# A helical minibinder against a SnoaL-like protein

The starting design is a small helical protein that lays its second and fourth helices against a SnoaL-like domain-containing protein from Acidiphilium. All structures and outcomes here are computational predictions, and none has been measured in an experiment.

Target sequence: MDNRTPDRSPSHLADAAKVFAAIDRQDAAAFASLFANNGMFVFGNAAPVIGPAAIRAAVTAFFAAIRELRHDIIDVWHVGDSVITQLTVLYRRRDGSVVSLPAATIWRVSDLGITDYRIYADLAPLVAPSD

Starting binder: RSFAEELAERGPRMSAVEFYFFFLEIEDRYLSGELSPDEAAELFRFALDLWEELGGDTSFREMWERFKASR

The predicted pose of the binder on its target:
Amino acid sequence: MDNRTPDRSPSHLADAAKVFAAIDRQDAAAFASLFANNGMFVFGNAAPVIGPAAIRAAVTAFFAAIRELRHDIIDVWHVGDSVITQLTVLYRRRDGSVVSLPAATIWRVSDLGITDYRIYADLAPLVAPSD
Amino acid sequence: RSFAEELAERGPRMSAVEFYFFFLEIEDRYLSGELSPDEAAELFRFALDLWEELGGDTSFREMWERFKASR
């Protein structure tokens, strides 16, 4: 029987509900702080954003481009250092319309923070012209 | 046609989220070496000015300030 003290390194980074709660309250600083110094954030087909300062700036701008968002977790898998999430993400656009997208978000955890965080979704309904 | 010309033509119909991804594209082309620092800075400023001229708020200023600091 293993009597060792549970590993206390970055389990909060693997807690999908906590990670998404930071995003859903639009706390760009809290979300960006989870990343390692060379950590990578990829939103759909956009180019990677590297490092906490750049990630904070990009995410702050995204939150300002919408009114509201909410992650509904359908399922979560933990495979090695990877956290794999199946989601529906609701966005309220600045024009007041609501877009609900199926999505997958996958991130990798290290002792130094999140090393990559990738959002897979068809963003066409979100980027569509304002009415 | 140029990236700036495309932005000027499409900008009046773009959503805020579409503008956001345009800002990310400018940064990517700068980091890949396609745009010089001065070209990228001018495009960022042009895009920010266009957003605000079309009734947008100052929501993208942090991206602009971060870009300036990283040069």

The site is largely nonpolar, combining an alanine-rich helix with nearby loops. From the binder's second helix, Val17, Tyr20 and Phe21 cover a patch that includes target Phe43, Phe62 and Val127. From its fourth, Ser59, Phe60, Glu62, Met63 and Arg66 line the target helix. Binder Asp57 forms a salt bridge with target Arg94.

Each mutant carries one swap and is compared with the baseline, the best design so far.

## Along the target's alanine-rich helix

With Tyr20Ser, the binder may well bind the target far less avidly, the model predicts. Tyr20, in the second helix, lies against target Ala58, Ala61 and Phe62 and hydrogen-bonds to the backbone of Ala58. With serine, the model cannot place the binder reliably. Serine keeps a hydroxyl, but presumably lacks both the reach for that bond and the surface to replace the ring.

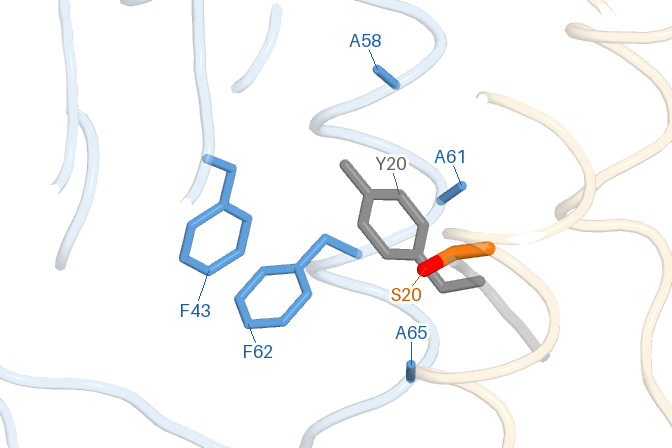
Tyr20Ser near target Ala58, Ala61 and Phe62, with the old side chain in gray, the new one in orange and target residues in blue. The close-ups each come from a single predicted structure, whose polar contacts are dashed; only those that persist from model to model count as bonds in the text.

The Arg66Ala mutant is predicted to show stronger binding than the baseline. Arg66, in the fourth helix, rests on target Ala53 and Ala57, whereas alanine only grazes these and Ala54. New contacts appear nearby: binder Ser59 with target Ala61, Met63 with target Ala57, and Phe67 with target Ala54. Removing a long, charged side chain may let the two helices settle together. The swap joins the baseline.

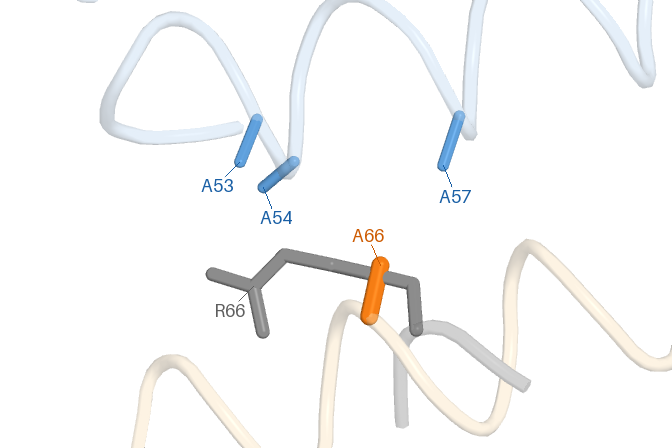
Arg66Ala beside target Ala53, Ala54 and Ala57.

## Around the rim of the site

Against the target, the Trp51Phe mutant is predicted to perform much worse than the baseline. Trp51, in the third helix, leans on target Arg94, and with phenylalanine no dependable complex emerges. The larger indole ring may suit the arginine better, or it may brace the binder's own fold.

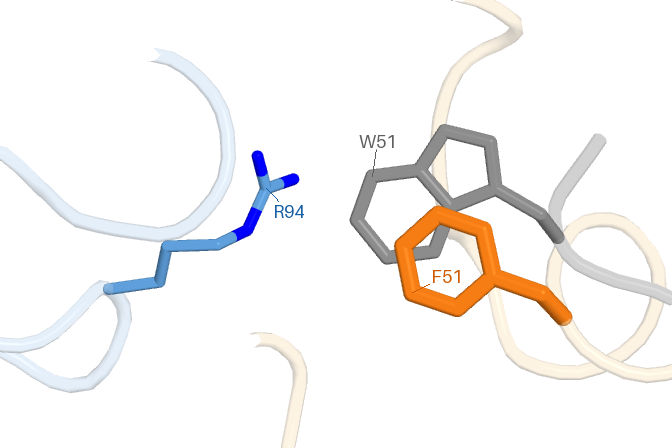
Trp51Phe with target Arg94.

Following Asp57Phe, this binder is expected to bind far less tightly. In the current baseline, this loop aspartate only brushes target Ala64, and the mutant has no convincing placement. So faint a contact cannot explain the loss. Aspartate often stabilizes the start of a helix, and it may do that for the fourth helix here.

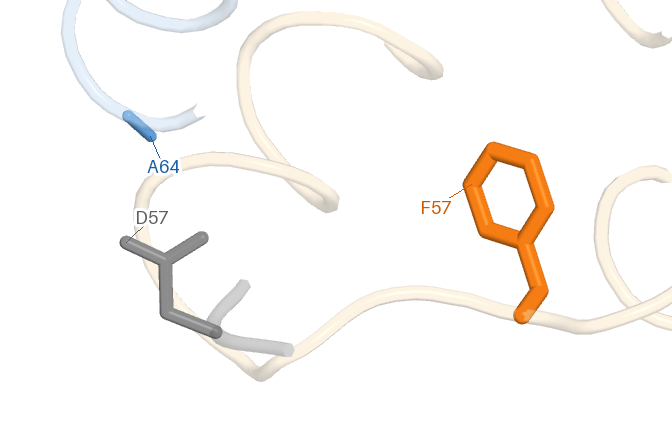
Asp57Phe near target Ala64, with the mutant overlaid on the earlier design's pose.

The short version for Ser15Val: likely much worse binding, by the model's estimate. Ser15, in the loop before the second helix, hydrogen-bonds to the backbone of target Val127 and Ala128. With valine, the binder's position becomes uncertain. Valine has no hydroxyl, so it probably gives up polar interactions with the target or with the start of its own helix.

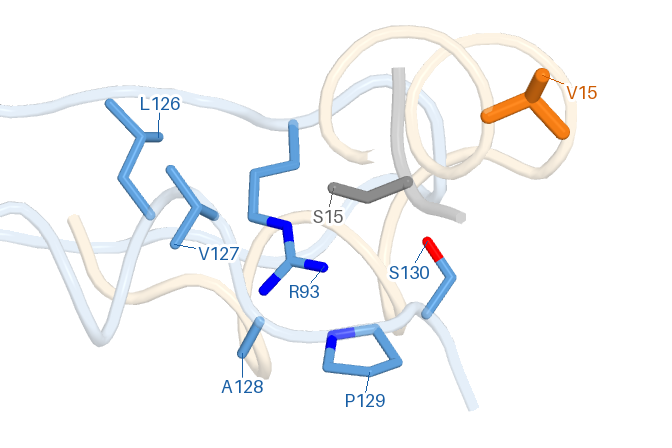
Ser15Val near target Leu126, Val127 and Ala128, with the mutant overlaid on the earlier design's pose.

## The binder's second and third helices and the loop beyond

With Phe23Leu, the binder may well bind more avidly, the model suggests. Neither residue keeps a steady contact with the target from this second-helix position, but binder Phe21 gains one with target Phe62. The effect seems indirect: a smaller hydrophobic side chain may adjust how the helix sits. Leu23 is carried forward alongside Ala66.

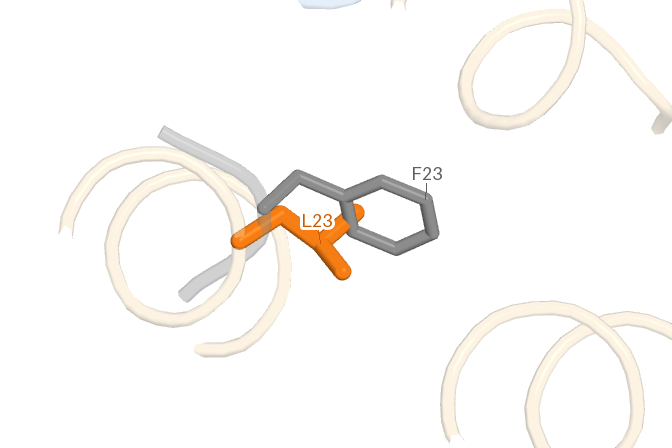
Phe23Leu, with no target residue close enough to draw.

The Trp51Glu mutant is expected to bind far more weakly than the baseline. Trp51 now makes only glancing contact with target Arg94. Glutamate could in principle pair with that arginine, yet the model settles on no clear arrangement. Since phenylalanine also fares poorly, tryptophan's particular size and shape seem to matter, perhaps within the binder itself.

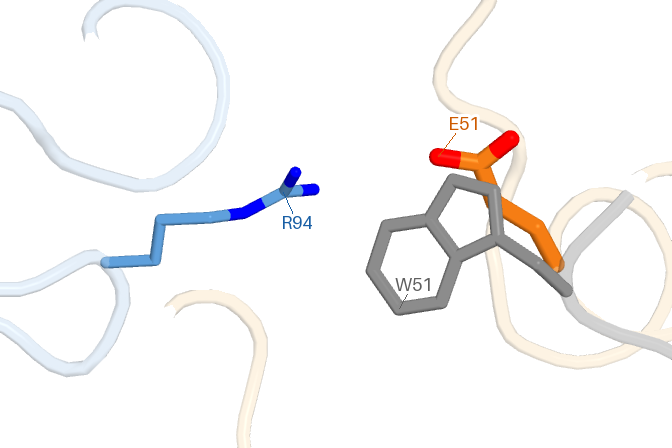
Trp51Glu with target Arg94.

Against the target, the Asp57Val mutant performs far worse than the baseline in the prediction. The aspartate again just skims target Ala64, and valine leaves the docking unresolved. Small and large hydrophobic replacements fare alike, which points to a need for aspartate's polar group more than to crowding.

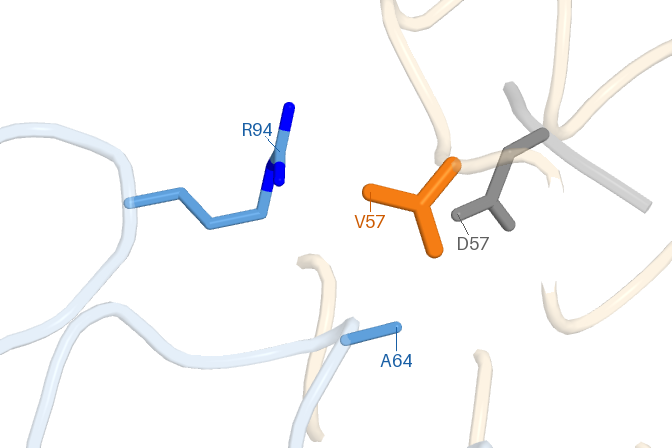
Asp57Val near target Ala64 and Arg94, with the mutant overlaid on the earlier design's pose.

## The middle and edges of the contact face

Following Met63Gln, the binder is predicted to hold the target much less tightly. Met63, in the fourth helix, covers target Ala57, Ala58 and Ala61, while glutamine shifts to Thr60, Ala61 and Ala64. Binder Ser15 regains its hydrogen bonds to the target backbone, and Val17 meets target Phe62. However, binder Phe21, Leu24 and Ser59 lose target Phe62, Ala46 and Ala61, respectively. A polar amide is probably a poor partner for alanine methyl groups.

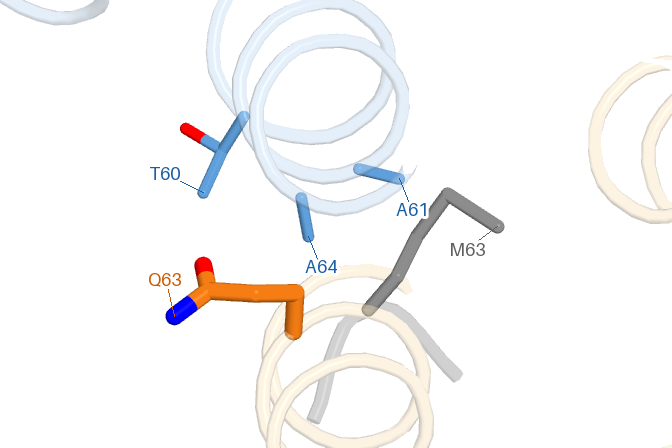
Met63Gln near target Thr60, Ala61 and Ala64, with the old binder overlaid on the new pose.

The short version for Asp28Arg: likely better binding, as computed. Both side chains reach from the second helix to target Ala47, in a loop, so the contacts do not explain the gain. Arginine's longer aliphatic stem or its opposite charge could contribute. Arg28 enters the baseline.

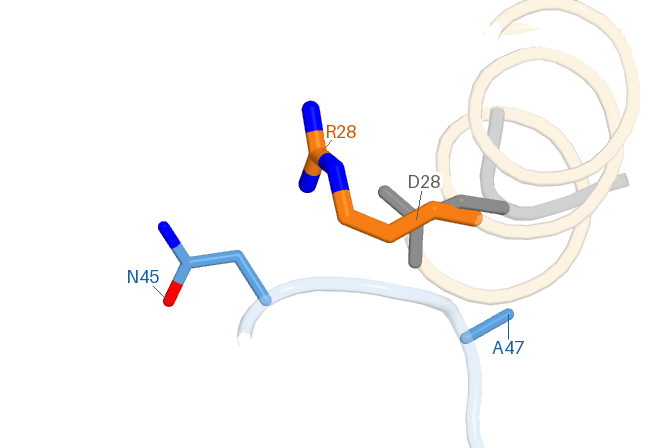
Asp28Arg beside target Asn45 and Ala47.

With Glu18Arg, the modelled binder may well bind far less avidly. Glu18, early in the second helix, has only a marginal contact with target Val127, and the mutant finds no trustworthy fit. That contact offers little explanation. Negative charge tends to stabilize a helix's first turn, so reversing it may unsettle the binder.

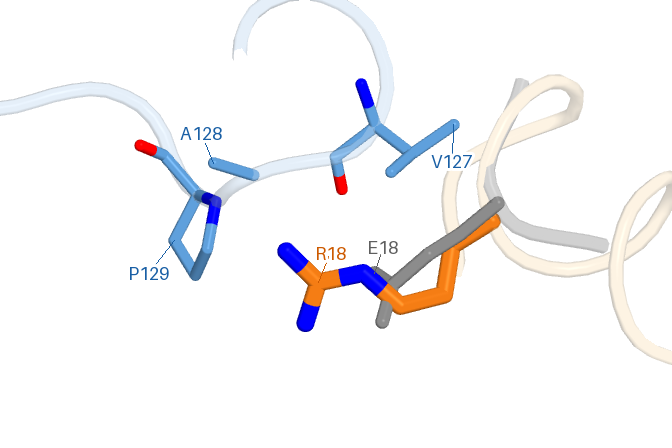
Glu18Arg near target Val127, Ala128 and Pro129, with the mutant overlaid on the earlier design's pose.

## Where the fourth helix and Tyr20 meet the target

The Ser59Trp mutant is predicted to show weaker binding than the baseline. Ser59 touches target Ala61, whereas tryptophan spreads over Thr60, Ala61 and Ala64, and the salt bridge from binder Asp57 to target Arg94 returns. The added contacts do not account for the decline, though a bulky ring may hinder close seating of the helices.

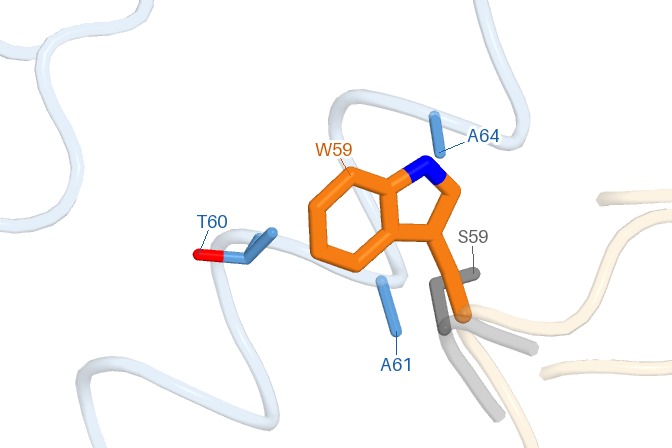
Ser59Trp beside target Thr60, Ala61 and Ala64.

Against the target, the Phe67Tyr mutant is computed to do much worse than the baseline. Phe67, late in the fourth helix, sits against target Val49 and Ala58. Tyrosine keeps both and adds Ala54, while binder Ser59 loses target Ala61. The extra hydroxyl may be costly to bury in these nonpolar surroundings, or may nudge the helix aside.

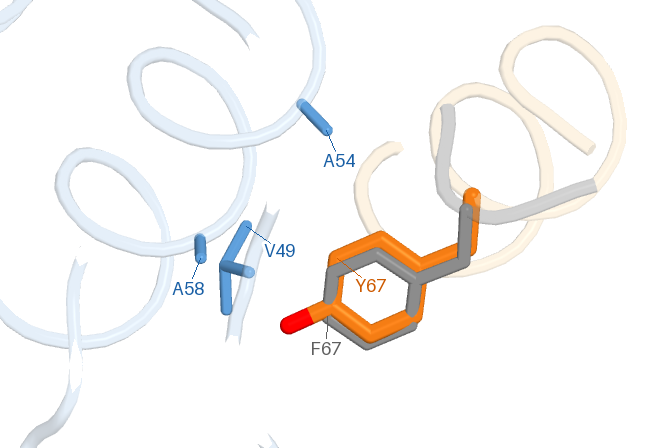
Phe67Tyr among target Val49, Ala54 and Ala58.

Following Met63Ile, binding is expected to be far less tight. Of methionine's partners, target Ala57, Ala58 and Ala61, isoleucine keeps only Ala61. Binder Ser59 loses that same alanine, although Ser15 recovers a hydrogen bond to the backbone of target Val127. Hydrophobicity alone seems insufficient, since the shorter, branched side chain does not reproduce methionine's flexible reach.

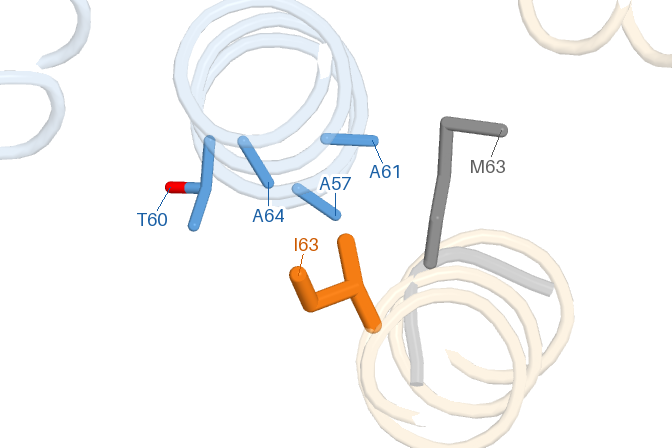
Met63Ile near target Ala57, Thr60, Ala61 and Ala64, with the old binder overlaid on the new pose.

The short version for Tyr20Arg: a prediction of much worse binding. Tyrosine still supplies its hydrogen bond to target Ala58 and its cover over Ala58, Ala61 and Phe62, while arginine yields no credible bound arrangement. Arginine has the length that serine lacks, but brings charge to a nonpolar patch. Together, the two swaps suggest a need for an aromatic ring bearing a hydroxyl.

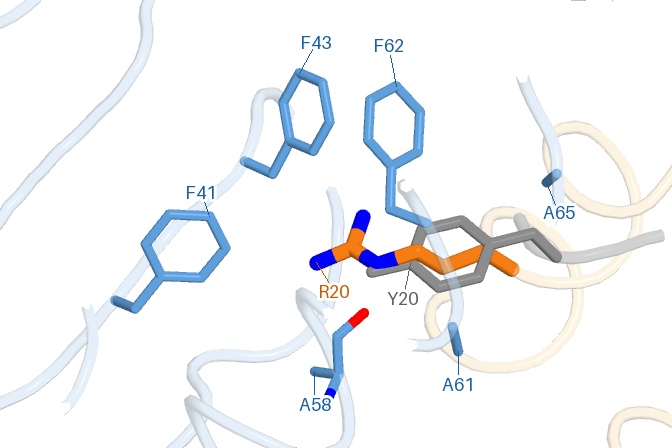
Tyr20Arg near target Ala58, Ala61 and Phe62, with the mutant overlaid on the earlier design's pose.

With Met63Gln, now on the baseline containing Arg28, the binder may well bind far less avidly in the model. Methionine's contacts with target Ala57, Ala58 and Ala61 give way this time to no well-defined complex. Read with the earlier glutamine and isoleucine mutants, this suggests that the position needs both reach and nonpolar character.

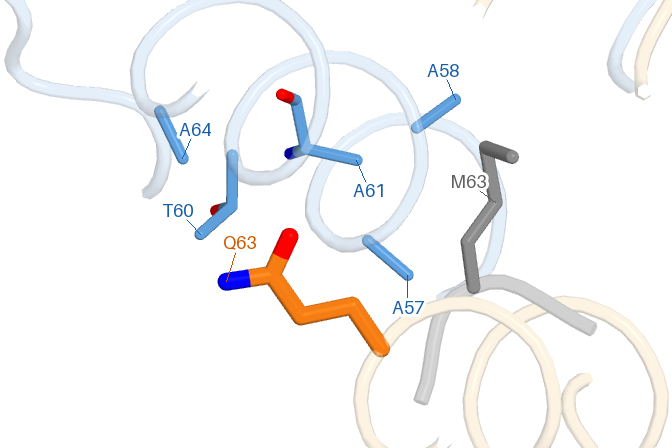
Met63Gln near target Ala57, Ala58, Thr60, Ala61 and Ala64.

## The interface as a whole

The best design combines Phe23Leu, Asp28Arg and Arg66Ala. Its interface is modelled with confidence, and it is predicted to bind far better than the starting design.

Final binder: RSFAEELAERGPRMSAVEFYFFLLEIERRYLSGELSPDEAAELFRFALDLWEELGGDTSFREMWEAFKASR

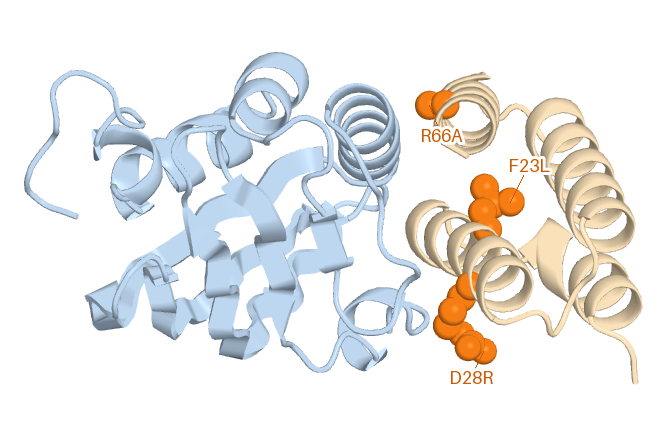
The whole final complex, with the target in pale blue, the binder in pale orange and the side chains that differ from the start as orange spheres.

The predictions favor a close, mostly nonpolar fit. Binder Tyr20 supplies a ring and a backbone hydrogen bond at target Ala58. Met63 offers a flexible hydrophobic chain to the target's alanines, and Phe67 a ring without a hydroxyl to target Val49 and Ala58. Binder Ala16, Val17, Phe21, Leu24 and Phe60 extend this surface, though no swap tests them.

Elsewhere on the binder, the predictions favor small side chains at positions 59 and 66, leucine at 23 and arginine at 28. They also favor keeping Ser15, Glu18, Trp51 and Asp57, which may support the binder's shape despite little direct contact in the final complex. They disfavor new polar groups on the nonpolar patch, branching at position 63 and extra bulk against the target's alanine-rich helix, even when that bulk adds contacts.